Engineer: The target is a Beta-Ig-H3/fasciclin protein from Haliscomenobacter, possibly a single domain of it. Its sequence is: MRLFTSAILGCLLMSLATSCGSSAAIPQMEDFNAVLKKVGNTTTYQMLIATAGGMPQLLGDKVKGTLIVPTDDAFNQLGGQALMDLMDAQKTADQMSMLKKHVLNLPLSPKKLAAMGSVTTVEGTSITVKNESNVLSFGDAKVISSWQTEEGMVYIVNKVIK

The starting design is a 69-residue minibinder: SLEEALRKLERIRRRLEEMRERGIDPRTVDQLTKFYNIFAEDVEKRARGDPAFLKKLQKMLDFMEEQLQ

The two are predicted to dock like this:
């Protein structure tokens, strides 16, 4: 069976729905890597994950959780020195700490996140979550797009969480 | 080895120039150019005599080459 045609058919059914709100469904992808490839503008994040040893280093053997993924533009906004520090092969612990500030241990939907008002990252930092005019944010980082996968949720954001 | 890292850097530089000249994927090329500048400086300053650092740097260069295919 061509599984992608089944997913496309699901999107087609949404366009035929009797409800105006049915088009608000979160896009589905197979796994976290599929989202990163699909979205683009995530080259910095992908490099950091790859050099850290992949998702299991952040989420353990059961890769299930929520990723908060800054765009390349977001990383570049840190400035040249901060970007150089993130790419420094001698600062592995700082790189891992930064990555863990962008990971949550549970798949958390936008509704769940908004109801909670705050989350604790794998790194241990608490982040305020807001949903203002249907724009979800993690502290100062605003969500640009949201994605659902078999491994959990991915939120593409416009700023690096510090 | 340092010699392998230098060869990877040269391949990356040539491929980035080629892609830029052809207008292929300009956002990715711009981002990888920033990384190339960082890693080229690191090879010159710190890769000599530190095998663990060089090994990690080579993983970063391998990722870059993978993106440039």
């Amino acid at each position: 069976m061509r599984l992608f045609t089944s997913a496309i058919l699901g999107c087609l059914l949404m366009s035929l729905a009797t409800s105006c709100g049915s088009s608000a469904a979160i896009p589905q992808m197979e796994d976290f890597n599929a989202v990163l490839k699909k979205v683009g503008n995530t080259t910095t994040y992908q490099m950091l994950i790859a050099t850290a040893g992949g998702m299991p280093q952040l989420l353990g053997d059961k890769v299930k959780g929520t990723l908060i993924v800054p765009t390349d533009d977001a990383f570049n906004q840190l400035g040249g020195q901060a970007l150089m520090d993130l790419m420094d092969a001698q600062k592995t612990a700082d790189q891992m700490s930064m990555l863990k500030k962008h990971v949550l241990n549970l798949p958390l939907s936008p509704k769940k996140l908004a109801a909670m008002g705050s989350v604790t990252t794998v790194e241990g930092t608490s982040i305020t979550v807001k949903n203002e005019s249907n724009v979800l944010s993690f502290g100062d980082a605003k969500v640009i797009s949201s994605w659902q996968t078999e491994e959990g949720m991915v939120y593409i954001v416009n700023k690096v969480i510090k | 080895s340092l010699e392998e890292a230098l060869r990877k850097l040269e391949r990356i530089r040539r491929r980035l120039e080629e892609m830029r000249e052809r207008g292929i994927d300009p956002r990715t090329v711009d981002q990888l150019t920033k990384f190339y500048n960082i890693f080229a400086e690191d090879v010159e300053k710190r890769a000599r005599g530190d095998p663990a650092f060089l090994k990690k740097l080579q993983k970063m260069l391998d990722f870059m080459e993978e993106q440039l295919q």

Where does it sit?

Analyst: Its second and third helices face a mostly helical site running from the target's N41 to T51, D72 to N76, and L83 to Q95. All structures and binding effects here are computed, and none has been tested by experiment. Each candidate is compared with the parent sequence, the best design so far.

Engineer: What does Q31->L do in the binder's second helix? The glutamine hydrogen-bonds to the target's T44 and N76 and rests against D72.

Analyst: The modelled interaction gets much weaker, and the binder has no reliable placement. Leucine cannot make those hydrogen bonds, which probably help position the helix.

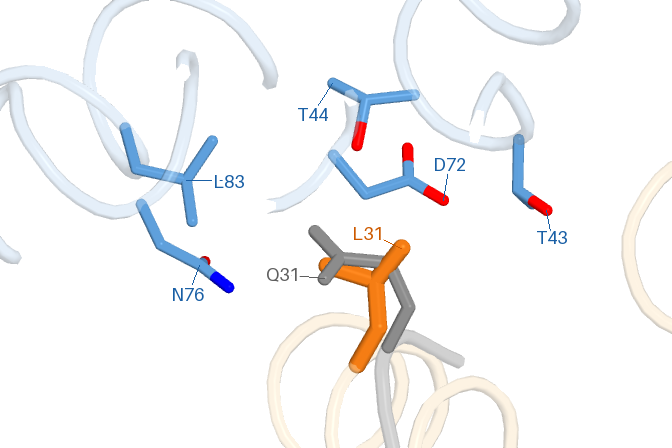
Q31->L near the target's T44, D72 and N76, with the old side chain gray, the new one orange and target residues blue. Here and below, any dashes link polar atoms that lie close in one sampled model; some don't hold up in repeat predictions, and the text doesn't count them.

Engineer: What about D42->M with K56->Q? D42 has no consistent partner, while K56, in the third helix, touches the target's A89 and hydrogen-bonds to Q95.

Analyst: Predicted binding is improved, and this becomes the parent sequence. M42 lies against the target's D88, and Q56 meets A89 and T92, without the Q95 bond. Removing a negative charge near D88 may help, but neither substitution can be credited alone.

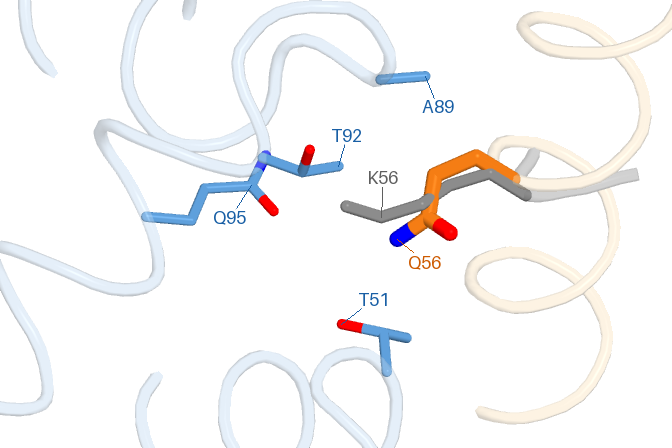
K56->Q beside the target's A89, T92 and Q95.

Engineer: Next is I38->Y with E41->M, in the second helix. I38 nestles among the target's L83, M84 and M87, and E41 grazes M84.

Analyst: Predicted affinity is lower. Y38 keeps those neighbours and M41 meets M84, but the binder's R27 loses its salt bridge to D73, and M42 leaves D88. The bulkier ring may shift the helix, though either substitution could be responsible.

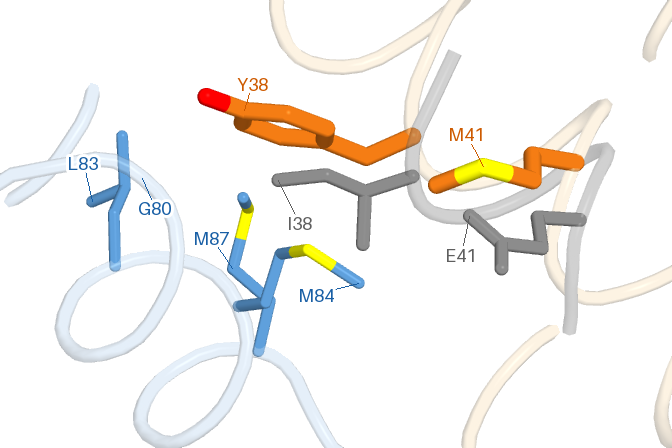
I38->Y and E41->M by the target's L83, M84 and M87.

Engineer: And I38->L alone, against the same three target residues?

Analyst: Predicted binding is greatly reduced. L38 reaches only M84, and farther along, the binder's R46 loses its hydrogen bond to Q90. Leucine is just as hydrophobic but branches farther from the backbone, so shape seems to matter here.

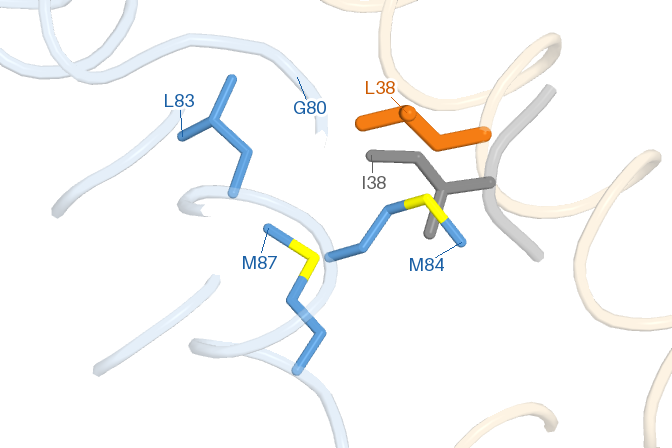
I38->L near the target's L83, M84 and M87.

Engineer: How does R46->I with F53->L fare? R46 forms a salt bridge with the target's D88 and a hydrogen bond with Q90. F53, in the third helix, lies on A89 and Q90.

Analyst: The pair is predicted to be highly damaging. L53 keeps both neighbours, while I46 has no lasting contact. Losing arginine's polar links is a plausible cause, although this candidate alone cannot separate the two.

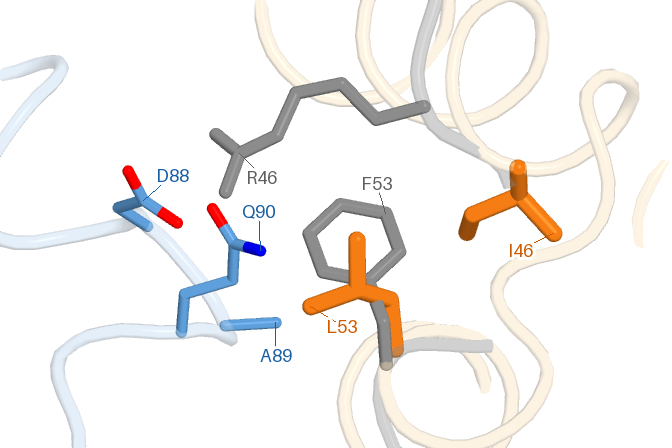
R46->I and F53->L by the target's D88, A89 and Q90.

Engineer: Take R27->P with F39->L, both in the second helix. R27 pairs with the target's D73, and F39 covers M47 and M87.

Analyst: The modelled interaction gets weaker. P27 has no stable partner, and L39 retains only M87. The lost charge pair, proline's strain on a helix and the smaller hydrophobic surface could each contribute.

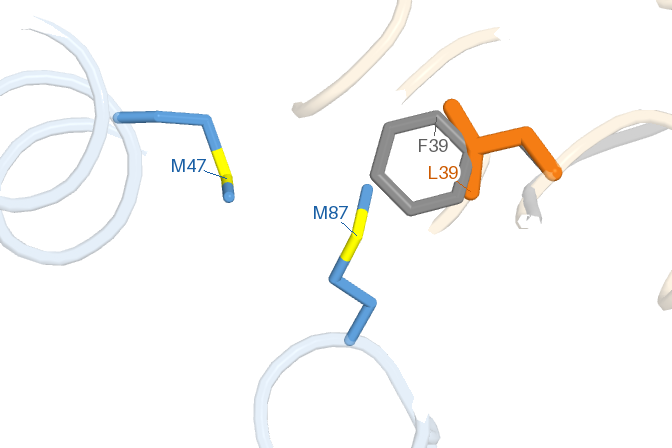
F39->L beside the target's M47 and M87.

Engineer: What of R27->K with Q31->R? These are the binder's links to D73 and to T44, D72 and N76.

Analyst: Predicted affinity is far lower, with no trustworthy bound arrangement. Lysine keeps the positive charge, and arginine at 31 might seem suited to the target's D72, but it may be too long for glutamine's hydrogen bonds. Their separate effects are unknown.

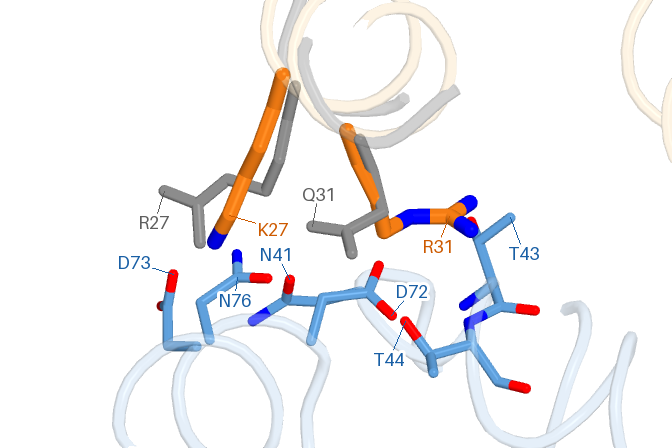
R27->K and Q31->R, overlaid on the parent's pose, near the target's T44, D72, D73 and N76.

Engineer: The binder's L32 leans on the target's T43. What happens with L32->K?

Analyst: Predicted binding is sharply reduced, and the binder's position becomes uncertain. A charged group may be costly where leucine offers a nonpolar surface, though there are no dependable contacts to confirm that.

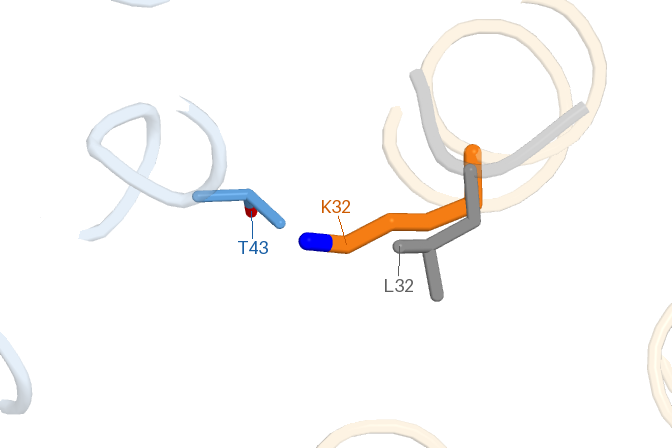
L32->K, overlaid on the parent's pose, beside the target's T43.

Engineer: Consider Q31->H with M42->K. Q31 bonds to the target's T44 and N76, and M42 touches D88.

Analyst: Together they are predicted to be very damaging, leaving no convincing complex. Histidine can form hydrogen bonds, but its ring may not reach where glutamine's amide does. That would fit the other replacements at 31, although K42 could share the blame.

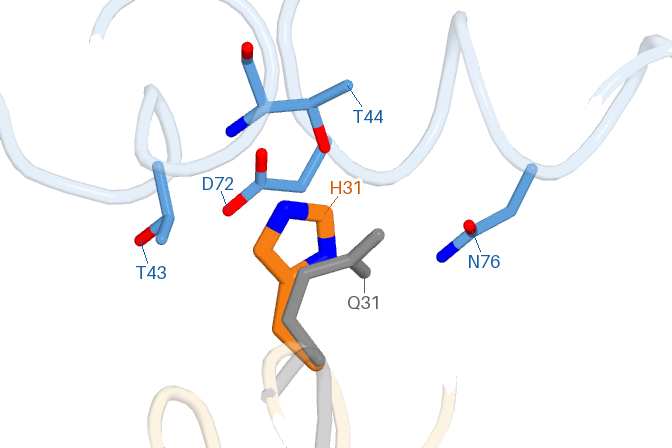
Q31->H, overlaid on the parent's pose, near the target's T44, D72 and N76.

Engineer: In the loop after the binder's second helix, D50 hydrogen-bonds to the target's Q90. What does D50->Y give?

Analyst: Lower predicted affinity. Y50 only brushes Q90, so the large ring apparently fails to replace a short side chain's hydrogen bond.

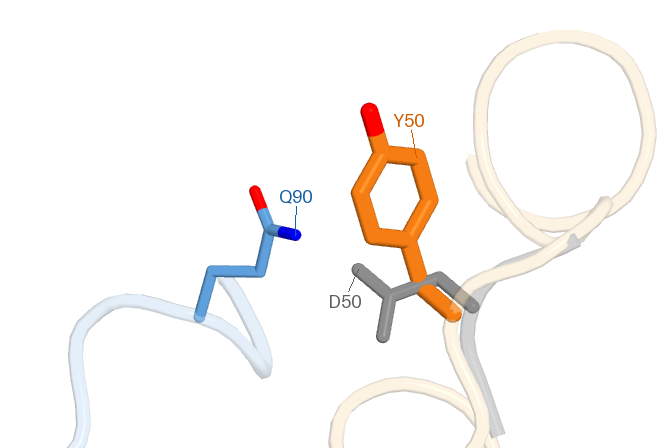
D50->Y next to the target's Q90.

Engineer: And F35->W? This phenylalanine, midway along the binder's second helix, contacts the target's T43, T44, M47 and M87.

Analyst: The modelled interaction becomes far weaker. W35 hydrogen-bonds to T44 and touches M47, L83 and M87, but the binder's K34 leaves N76, I38 leaves M87, and M42 leaves D88. The larger ring probably makes its own contacts at its neighbours' expense.

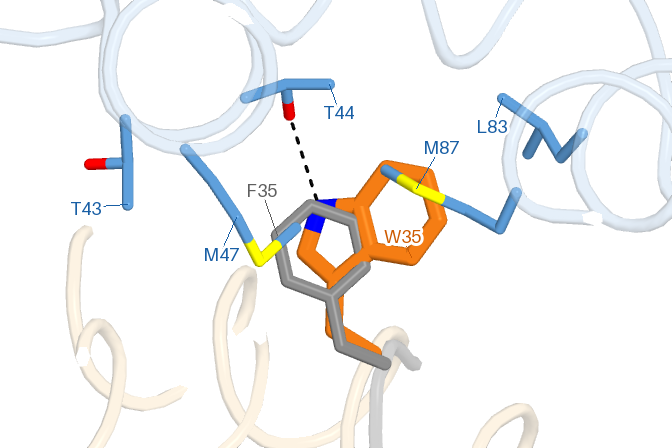
F35->W among the target's T43, T44, M47, L83 and M87.

Engineer: Next door, K34 rests against the target's N76. How about K34->R?

Analyst: It is predicted to be tolerated, with about the same binding, so the parent sequence stays. R34 also meets N76, suggesting that either long, positive side chain serves.

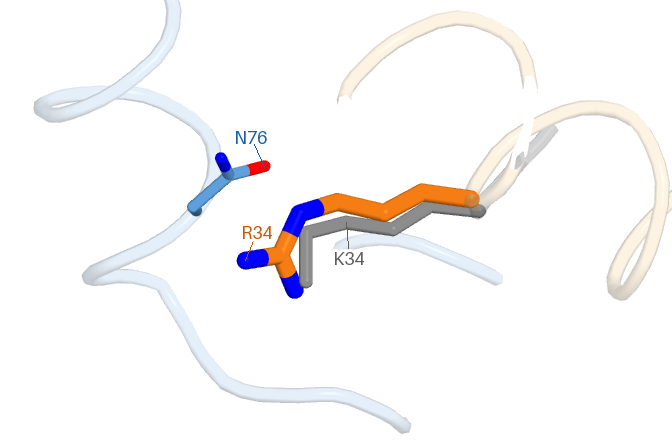
K34->R beside the target's N76.

Engineer: What about F39->D, where the binder's ring spans the target's M47 and M87?

Analyst: Predicted affinity falls steeply, and no well-defined placement emerges. Aspartate is short and charged, so it likely leaves the methionines uncovered and is costly to bury against them.

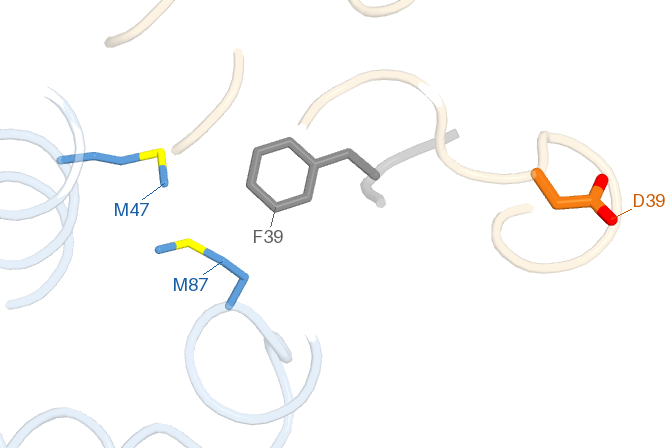
F39->D, overlaid on the parent's pose, by the target's M47 and M87.

Engineer: Now F53->R, at the binder position lying on A89 and Q90?

Analyst: Predicted binding is essentially unchanged, and the substitution is not carried forward. R53 keeps both contacts and adds a salt bridge to the target's D88, while the binder's R46 loses its Q90 bond and M42 leaves D88. Gains and losses may cancel, and an aromatic ring appears unnecessary here.

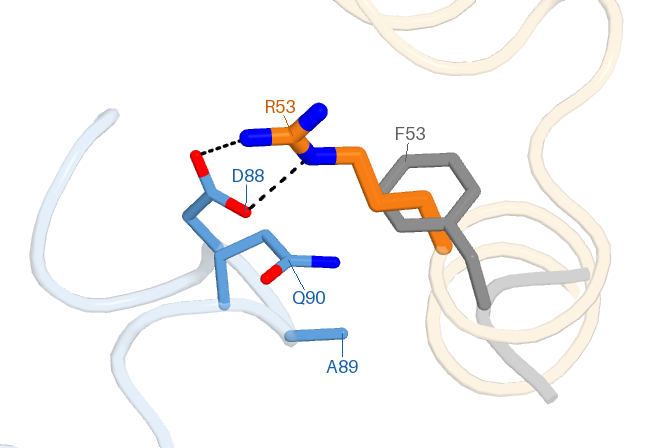
F53->R near the target's D88, A89 and Q90.

Engineer: How does T28->V with I38->H do? In the second helix, T28 skims the target's T43, and I38 sits among L83, M84 and M87.

Analyst: The modelled interaction gets much weaker, without a credible docking arrangement. A polar ring probably suits that hydrophobic patch poorly, but V28's part cannot be separated.

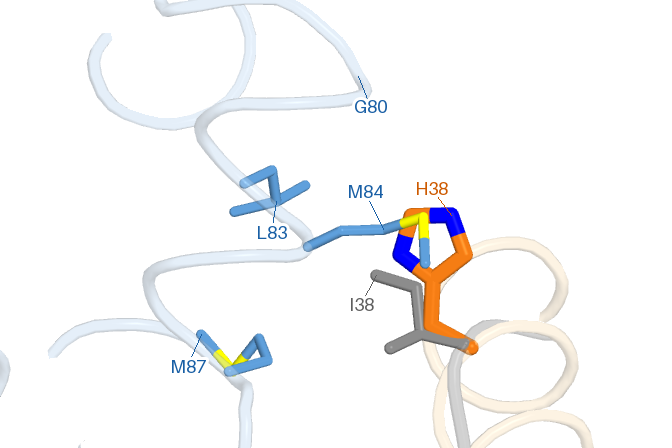
I38->H, overlaid on the parent's pose, near the target's L83, M84 and M87.

Engineer: K59, in the binder's third helix, makes only glancing contact with the target's T51. What follows from K59->E?

Analyst: A large drop in predicted affinity. E59 has no persistent partner, and the binder's Q56 slips off T92. Such small contact changes do not explain the size of the effect, though the charge reversal may matter.

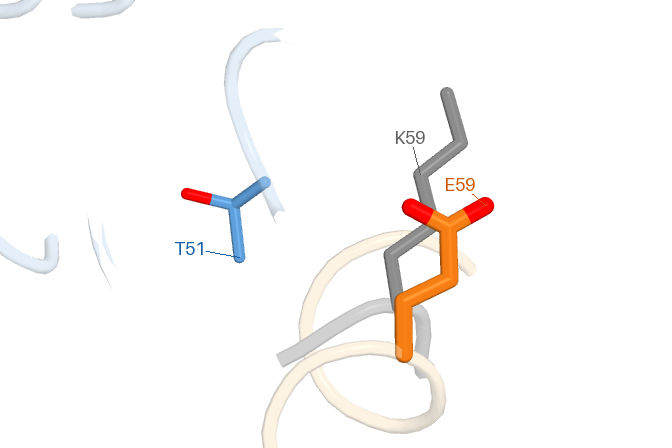
K59->E near the target's T51.

Engineer: And R46->L with F63->T? R46 bonds to the target's D88 and Q90, while F63, in the third helix, covers Q46, M47 and A50.

Analyst: That combination is predicted to be severely damaging. L46 loses the salt bridge and hardly reaches Q90, and T63 keeps M47 and A50 but loses the target's Q46. Both the missing polar links and the smaller side chain at 63 could matter.

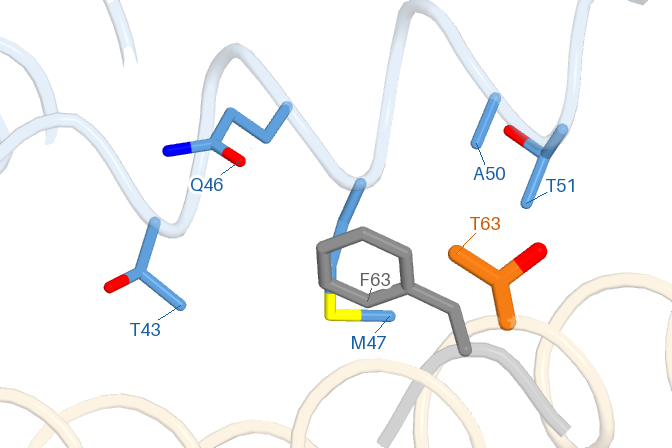
F63->T beside the target's Q46, M47 and A50.

Engineer: What does F53->L do by itself, against the target's A89 and Q90?

Analyst: It is predicted to be advantageous and enters the parent sequence. L53 keeps both contacts, and the binder's L57 now reaches A89, although I38 loses L83. The smaller side chain may let the third helix settle closer. This also points to R46->I as the source of the loss when the two were combined.

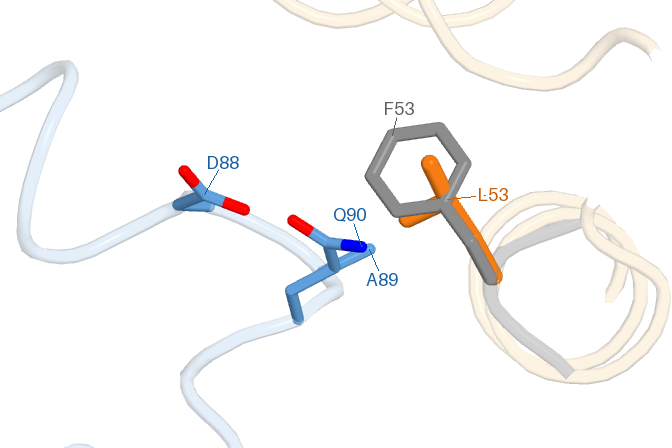
F53->L near the target's D88, A89 and Q90.

Engineer: Which design is best overall?

Analyst: The one carrying D42->M, F53->L and K56->Q. Its predicted binding is greatly improved over the start, and its interface is modelled with confidence. The sequence is: SLEEALRKLERIRRRLEEMRERGIDPRTVDQLTKFYNIFAEMVEKRARGDPALLKQLQKMLDFMEEQLQ

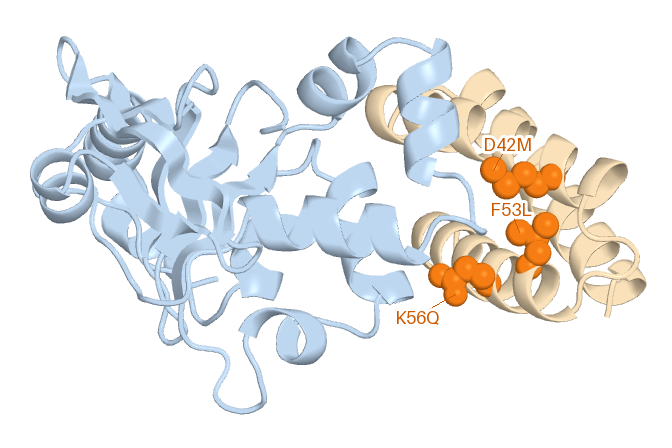
The final complex, with the target pale blue, the binder pale orange and side chains that differ from the start as orange spheres.

Engineer: So what does this target want from a binder?

Analyst: The predictions favor a closely fitted hydrophobic centre, with the binder's F35, I38 and F39 over the target's M47, M84 and M87. Beside it, L32 meets T43, and F63 and M64 add cover on M47. Shape appears to count as much as hydrophobicity, given tryptophan at 35 and leucine at 38.

Polar contacts flank that centre. At one end the predictions favor the binder's Q31 bonding to T44 and N76, with R27 near D73, although R27 is never changed alone. At the other they favor R46 against D88 and Q90, and D50 against Q90. Around the target's D88 and A89, they prefer leucine at 53, and methionine at 42 together with glutamine at 56. Position 34 accepts lysine or arginine.

They argue against putting a charge at 32 or 39, enlarging 35, reshaping 38, trading the polar residues at 31, 46 or 50 for hydrophobic ones, and reversing the charge at 59.